The target is a protein-tyrosine-phosphatase from Eubacteriales.

Target sequence, whose residues appear without a chain label: MLNILFICHGNICRSTMAEFMFRNMVRKAGREKDFLVESAATSREEIGNDIHPGTKKKLQENDVPYERHYARQMSRTDYNKFDYLIGMDDANVRNIIRIAGGDPEKKTAASDN

Starting antibody Fv, with heavy (HC) and light (LC) chains each numbered sequentially: VH: QVQLQQPGTDLVKPGASVKLSCKASGYIFTFDSVHWVKQRPGQGLEWIGNIMTRSDKINQNEKFKNKATLTVDKSSSTAYMHLSSLTSEDSAVYYCAIEDPVDEYWGQGTTLTVSS VL: DIVMTQSQKFMSTSVGDRVSVTCKASQNIREIVAWYQQKPGQSPKALIYSASTRSSGVPDRFTGSGSGTDFTLTISDVQSEDLTEYFCEQYNNGKRTFGGGTKLEIK

In silico complex, binder last:
């Protein structure tokens, strides 16, 4: 099983989009048992909030299923739990590394677009 | 080191307005949120609201909707809270606090006295 | 609005004791609780967030616990500098509410 965490600033837009789109892709491929996919924020600004309405609209337009979401901040223990920690931009990656206290296993990357 | 500088005291008359400041130094002003908190003498803490410095999005305690206006000047790394129509109930210490992903920083507070 | 209730305004304890400060939320907020310490004449200092995670530089004697609606800050081996005021705070959905505070006093 490959564990993937998508991270953005608030965990209500970009990282939720990535989570649900990826989950839908693995479901369509029949590979749900091969992946654990979640999302988190670097900040505390939106904790507890659901997916942003604009993001819900985009997911709906692309026929991507989603569920009630509770935004959460990434924790230091997430570094050990996940095989890859994917920031949505370079600032996210810097903050992932600050929260984790480093990146000794080189698990972090920015989304390529 | 991040430091938040607030004026120590301010004395104003009832019915006036005041603009309280919170200047960040020792860090690039890219904080996630600036929060404002009220504390009357000998009493607890009351959250007024926050402003997200990147988007200017504001979340606010409904109690303060018509009392407090939050702004940020990114060029001077200064957050402001404008308090209008001051009464004695507005006499308090007002703190600013700034969150970043791993740390939380608090100003020393401004003691506002509303007196005739 | 989510109400945070600290039912005891004052608690008596002694140096070296174990004391627990409680906080109750008016609705389920999972683990979205912070605890603050405030000494007289000073700004609040963050102790705990996410119900149980210690903030940087906070001594091990401070522990947080609870989920849902019932939360506890426990201080083991109380020190004289711990005899001050503690506030819980919820930060669910971008809004924040403090409890009324609990002052720890010398017995």
């Amino acid at each position: 099983m490959l564990n993937i965490l998508f991270i953005c600033h608030g965990n209500i837009c970009r990282s939720t989009m990535a989570e649900f789109m990826f989950r839908n892709m693995v479901r369509k491929a029949g590979r749900e048992k091969d992946f654990l996919v979640e999302s988190a924020a670097t900040s505390r600004e939106e904790i507890g909030n659901d997916i942003h309405p604009g993001t819900k609209k985009k997911l709906q337009e692309n026929d991507v299923p989603y569920e009630r979401h509770y935004a959460r901040q990434m924790s230091r223990t997430d570094y050990n739990k996940f095989d890859y920690l994917i920031g949505m931009d370079d600032a996210n990656v810097r903050n992932i590394i600050r929260i984790a206290g480093g990146d000794p296993e080189k698990k972090t990357a920015a989304s390529d677009n | 080191q991040v430091q938040l500088q607030q004026p120590g005291t301010d004395l104003v008359k009832p019915g006036a307005s005041v603009k309280l400041s919170c200047k960040a130094s020792g860090y690039i002003f890219t904080f996630d949120s600036v929060h404002w908190v009220k504390q009357r003498p000998g009493q607890g803490l009351e959250w007024i609201g926050n402003i997200m410095t990147r988007s200017d999005k504001i979340n606010q305690n409904e109690k303060f909707k018509n009392k407090a206006t939050l702004t940020v000047d990114k060029s001077s790394s200064t957050a402001y809270m404008h308090l209008s129509s001051l009464t004695s109930e507005d006499s308090a210490v007002y703190y600013c606090a700034i969150e970043d992903p791993v740390d939380e920083y608090w100003g020393q507070g401004t003691t506002l006295t509303v007196s005739s | 609005d989510i109400v945070m209730t600290q039912s005891q305004k004052f608690m008596s304890t002694s140096v070296g004791d174990r004391v627990s400060v409680t906080c109750k939320a008016s609705q389920n907020i999972r683990e979205i609780v912070a605890w603050y310490q405030q000494k007289p004449g000073q700004s609040p200092k963050a102790l705990i967030y996410s119900a149980s995670t210690r903030s940087s530089g906070v001594p091990d004697r401070f522990t947080g616990s609870g989920s849902g609606t019932d939360f506890t800050l426990t201080i083991s081996d109380v020190q004289s500098e711990d005899l001050t005021e503690y506030f819980c705070e919820q930060y669910n959905n971008g809004k924040r509410t403090f409890g009324g505070g609990t002052k720890l006093e010398i017995k």

All structures and binding changes here are computed predictions, not observations.

Is a candidate with HC S33->R and LC Y91->F predicted to bind less well than the starting design?

Result: Yes, far less well. HC R33 trades serine's hydrogen bond to E45 for a salt bridge, but HC M52 loses E45 and HC K57 loses E46, so arginine may crowd its neighbours. LC F91 still lies against I47. Edits carry forward only from a candidate that comes out ahead, so the start remains the working design.

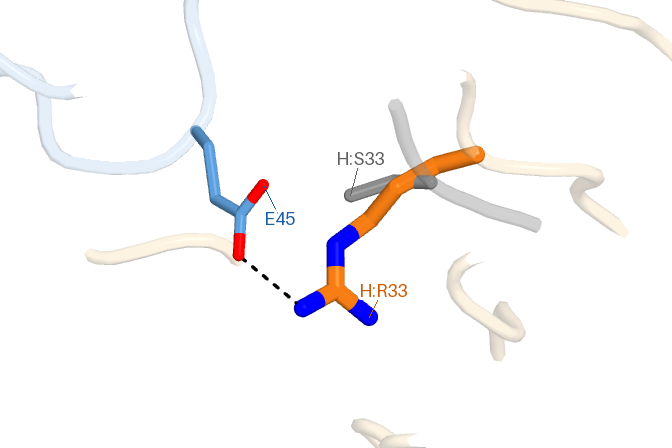
HC S33->R beside E45, with the old side chain gray, the new one orange and the target's residues blue. Dashes in these pictures mark polar contacts in a single prediction; only those that persist from model to model count as bonds in the text.

Do HC E99->L and HC D103->E disrupt association with the target?

Result: Yes, predicted association is disrupted. HC 99 goes from grazing R44 to grazing E45, and HC 103 loses its faint contact with R44 and R98. Such marginal contacts leave the decline unexplained.

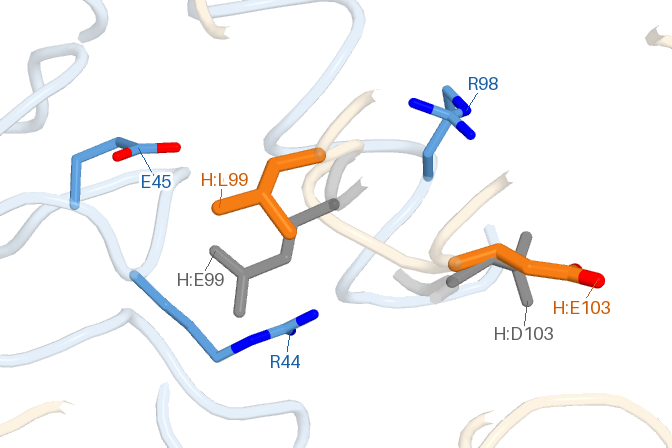
HC E99->L and HC D103->E with R44, E45 and R98.

Would a candidate with HC E99->W, HC P101->A and LC N93->R outcompete the working design?

Result: Plausibly not; they are predicted to be evenly matched, and the edits are dropped. HC W99 gains packing against R44 and E45, while the smaller HC A101 gives up T42 and HC E104 loses its salt bridge to R44. LC R93 keeps the backbone hydrogen bond to I47. Gains and losses may cancel.

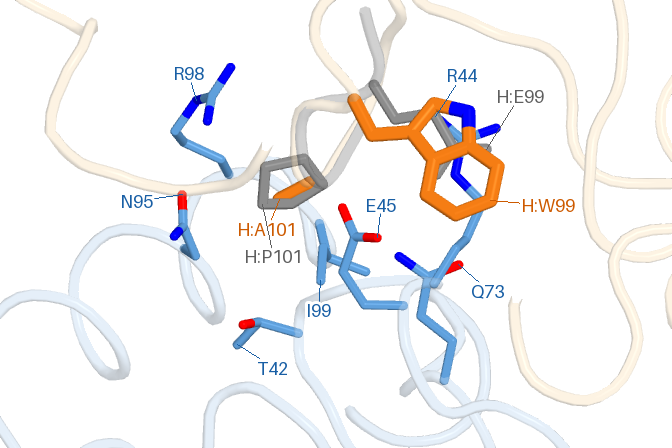
HC P101->A and HC E99->W with T42, R44, E45, N95 and I99.

Compare a candidate carrying HC D103->G, LC Y91->F and LC N93->L with the working design: which is predicted to bind more tightly?

Result: The working design. LC L93 rests against G48 and N49 but lacks asparagine's hydrogen bonds to them, suggesting that this loop prefers a polar partner. LC F91 and HC G103 change contacts little, though either could contribute.

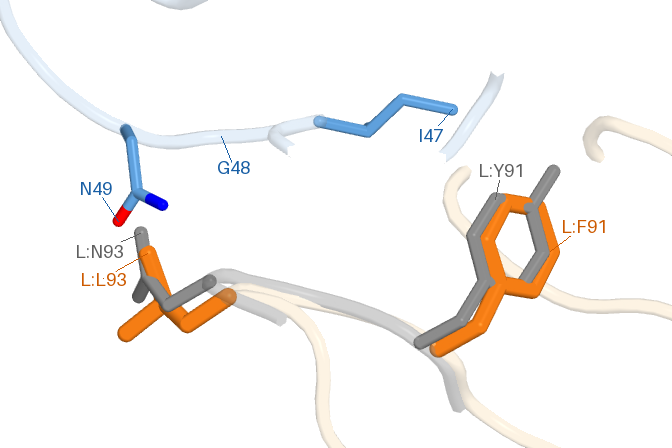
LC N93->L and LC Y91->F with I47, G48 and N49.

With HC D32->H and LC I32->L, is the binder expected to bind less well?

Result: Yes, much less well. Histidine removes a negative charge near E45 but loses aspartate's contact with H9. LC L32 still meets I47, yet LC R30 leaves Y70 and LC N93 loses its hydrogen bonds to I47 and G48. Leucine's different branching may unsettle this patch.

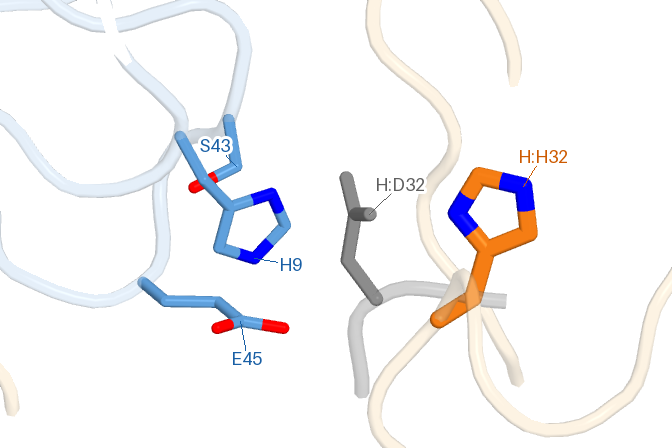
HC D32->H with H9, S43 and E45.

Do HC S33->P and LC Y91->W disrupt association?

Result: Yes, predicted association suffers severely. The candidate has no reliable placement on the target, so its contacts are unknown. Proline cannot supply serine's hydrogen bond to E45, and tryptophan may be too bulky beside I47.

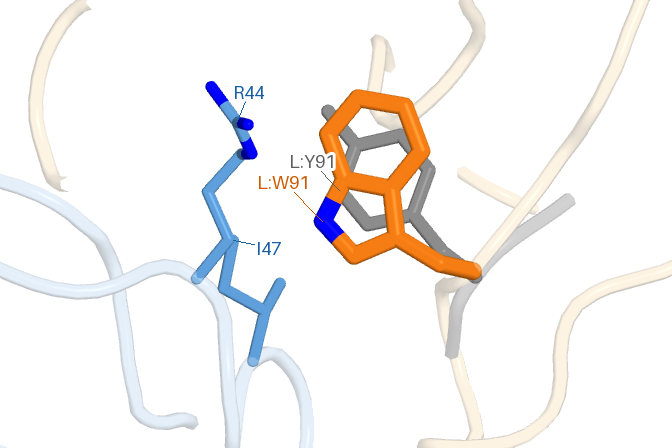
LC Y91->W with R44 and I47.

Would HC D100->T with LC Y91->Q outcompete the working design?

Result: No, it is predicted to lose heavily. Neutral threonine forfeits the salt bridge to R98, and glutamine only brushes I47, where the tyrosine ring sat snugly. Both an ionic anchor and a hydrophobic contact go, and either could be costly.

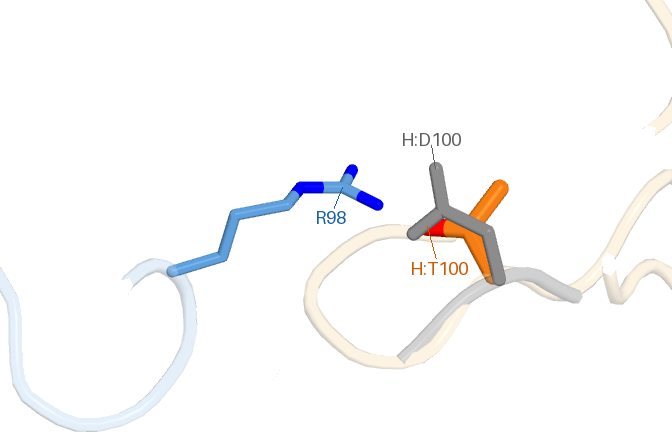
HC D100->T beside R98.

Which is predicted to bind more tightly, a candidate with LC N93->K and LC G94->N or the working design?

Result: The candidate, which becomes the working design. Glycine hardly reached the target, whereas LC N94 hydrogen-bonds to E46, N49 and the backbone of E45. LC K93 keeps the backbone bond to I47 and lies along G48 and N49. The new polar network plausibly outweighs lysine's lost hydrogen bonds and its nearness to positively charged R68.

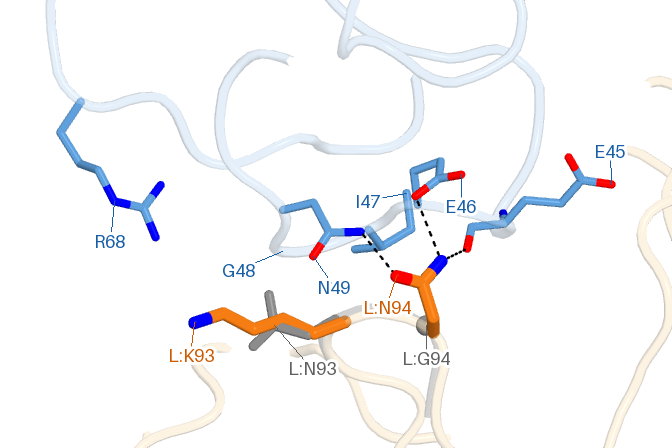
LC N93->K and LC G94->N with E45, E46, I47, G48, N49 and R68.

Is a candidate with LC Y91->E and LC N94->Y expected to bind less well?

Result: Yes, far less well, and its position on the target is uncertain. Glutamate would put a charge beside hydrophobic I47, and tyrosine may not fit where asparagine made its hydrogen bonds.

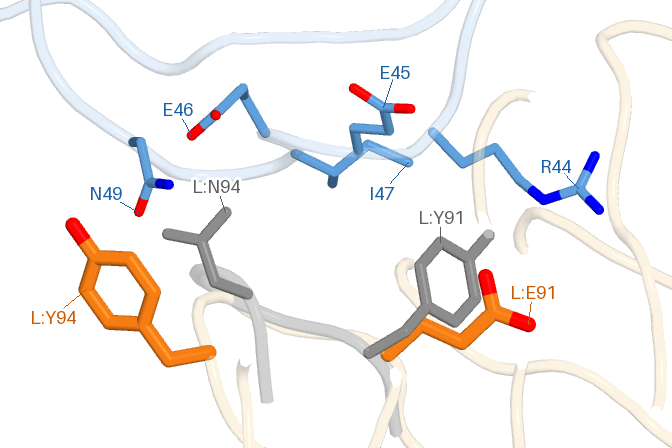
LC N94->Y and LC Y91->E with R44, E45, E46, I47 and N49.

Do LC I32->R and LC S50->K disrupt association?

Result: Yes, greatly in the prediction, which finds no dependable bound arrangement. LC I32 had rested on I47, and LC S50 had only skimmed Q73. Two long, positively charged side chains may be hard to accommodate there.

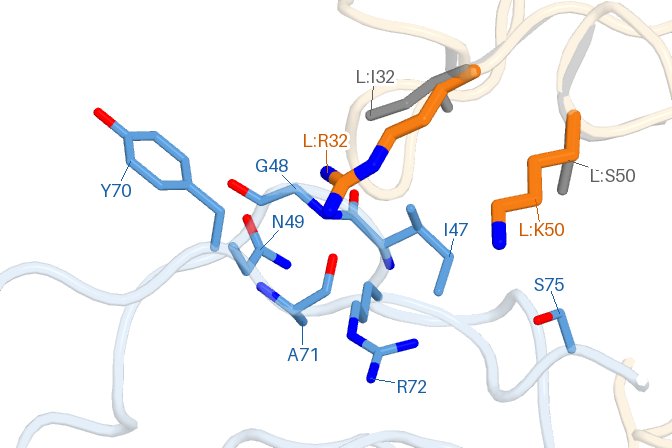
LC I32->R and LC S50->K, overlaid on the working design's pose, near I47, Y70, R72 and S75.

Would a candidate with HC D32->N, HC K57->Q and LC Y91->A outcompete the working design?

Result: No, it is expected to fall far behind. HC N32 loses H9, HC Q57 cannot form lysine's salt bridge to E46, and LC A91 is too short to cover R44 and I47. With three contacts weakened together, no single edit can be blamed.

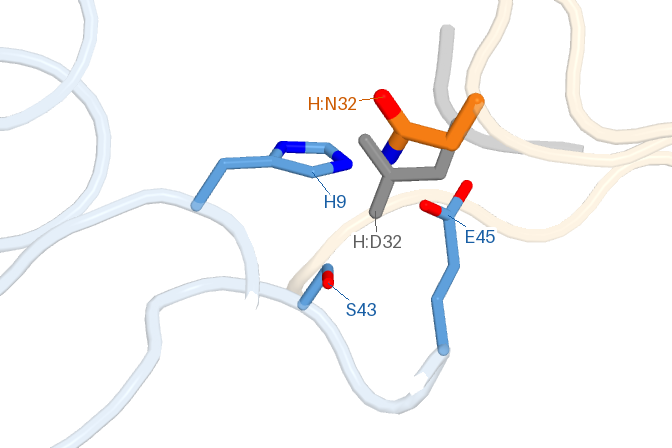
HC D32->N with H9, S43 and E45.

Set LC R30->W and LC N92->I against the working design: which is predicted to bind more tightly?

Result: The working design. Tryptophan fails to keep arginine's contact with Y70. LC 92 stays marginal near I47, but LC N94 loses its hydrogen bonds to E46 and N49, perhaps because the loop shifts.

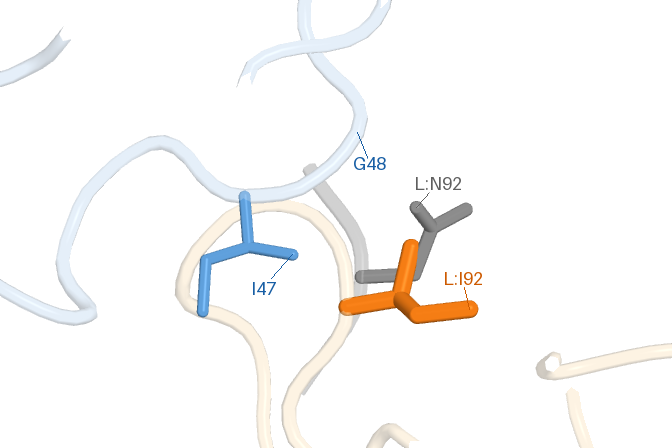
LC N92->I with I47 and G48.

Are HC E99->N and LC T53->E predicted to make the binder bind less well?

Result: No, it binds better in the model, and both edits join the working design. LC 53 had no lasting contact, but the longer glutamate hydrogen-bonds to S75 and T77, whose hydroxyls suit a carboxylate. HC N99 stays against R44 without the salt bridge that glutamate had come to form, and HC F31 gains H9 and T42. The added contacts may explain the gain, though neither edit is tested alone.

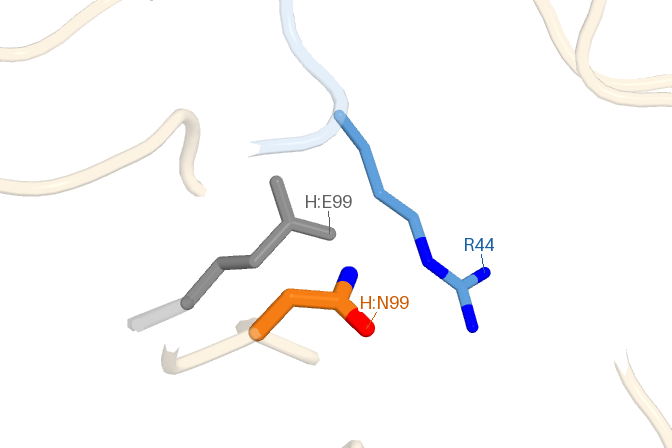
HC E99->N beside R44.

Do HC M52->F and LC N92->L disrupt association?

Result: Yes, predicted association weakens. HC F52 meets E45 as methionine did, and LC L92 gains contact with G48, but HC D32 and HC S33 lose their hold on E45. Those lost neighbouring contacts may be the cost.

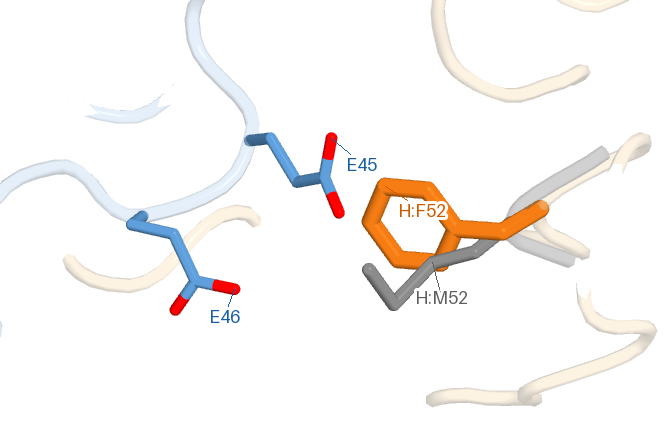
HC M52->F with E45 and E46.

Would HC M52->F with HC N99->L outcompete the working design?

Result: No, it is predicted to lose by a wide margin. HC F52 keeps E45 and HC L99 keeps R44, but HC F31 leaves T42 and S43, and HC D32 loses a hydrogen bond to the R44 backbone. Both candidates with HC L99 fare poorly, hinting that leucine is a poor fit there.

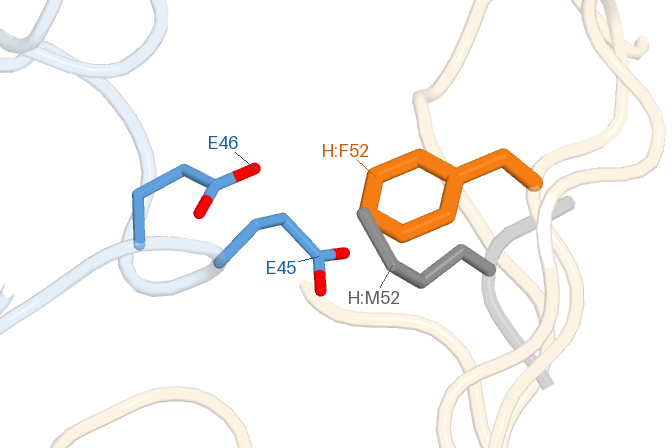
HC M52->F near E45 and E46.

Between a candidate with HC F31->M and HC R54->Q and the working design, which is expected to bind more tightly?

Result: The working design. Methionine keeps H9 but not the ring's contacts with T42 and S43. Glutamine, shorter and neutral, loses arginine's hydrogen bond to H9 and salt bridge to E45. Either loss could account for the decline.

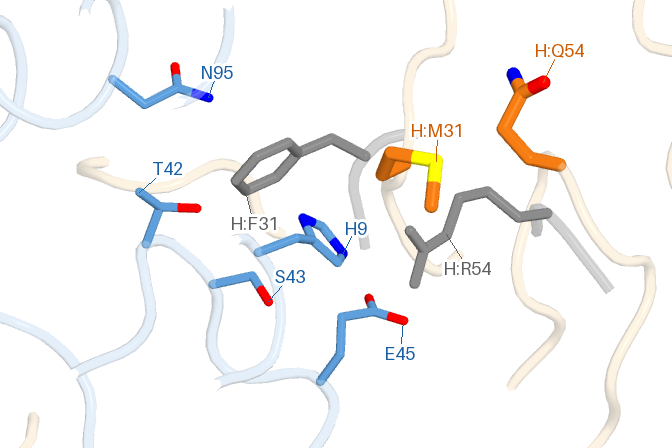
HC F31->M and HC R54->Q with H9, T42, S43 and E45.

Is a candidate with HC M52->F, HC P101->L and LC R96->N predicted to bind less well than the working design?

Result: No, it is predicted to bind better, and all three edits are kept. HC L101 holds proline's contacts with N95 and I99, adds T42 and S43, and restores a backbone hydrogen bond to Q73, although HC F31 loses H9 and T42. LC N96 removes a positive charge near R44, and HC F52 now spans R44 and E45. Since HC F52 also appears in two losing candidates, the gain probably depends on its companions.

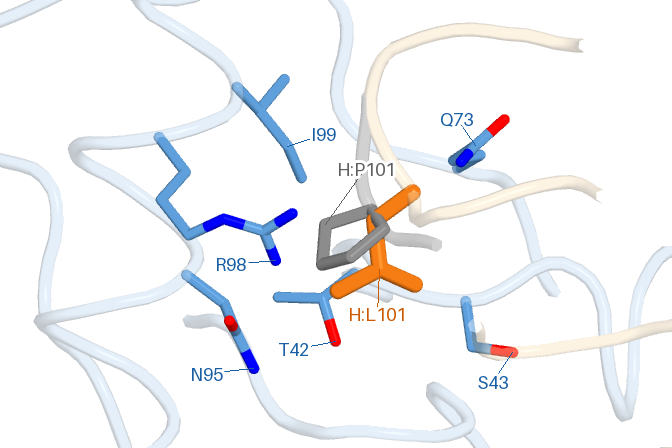
HC P101->L with T42, S43, Q73, N95, R98 and I99.

This candidate is the best overall, predicted to bind far better than the start, with a confidently modelled interface. It carries HC M52->F, HC E99->N, HC P101->L, LC T53->E, LC N93->K, LC G94->N and LC R96->N.

Final sequence: VH: QVQLQQPGTDLVKPGASVKLSCKASGYIFTFDSVHWVKQRPGQGLEWIGNIFTRSDKINQNEKFKNKATLTVDKSSSTAYMHLSSLTSEDSAVYYCAINDLVDEYWGQGTTLTVSS VL: DIVMTQSQKFMSTSVGDRVSVTCKASQNIREIVAWYQQKPGQSPKALIYSASERSSGVPDRFTGSGSGTDFTLTISDVQSEDLTEYFCEQYNKNKNTFGGGTKLEIK

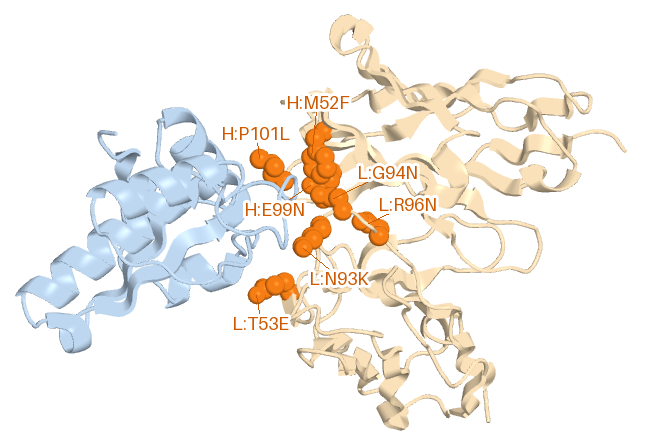
The final complex, with the target pale blue, the binder pale orange and side chains that differ from the start as orange spheres.

The predictions favor a binder that grips the target's loop from T42 to N49 with mixed chemistry. Its polar groups take hydrogen bonds from HC D32, HC S55 and LC N94, and E46 pairs with positive HC K57. I47 suits the hydrophobic LC I32 and aromatic LC Y91, along with a backbone bond from LC 93. Around N95, R98 and I99, the favored partners are acidic HC D100 and hydrophobic HC L101 and HC V102. At the edges, glutamate at LC 53 serves S75 and T77, while arginines at HC 54 and LC 30 lie against H9 and Y70.

Since edits always come in groups, the cautions are inferences. The predictions disfavor replacing LC Y91, LC I32, HC D32 or HC S33, neutralizing HC D100 or HC K57, putting leucine at HC 99, and placing large aliphatic residues at LC 92 or LC 93.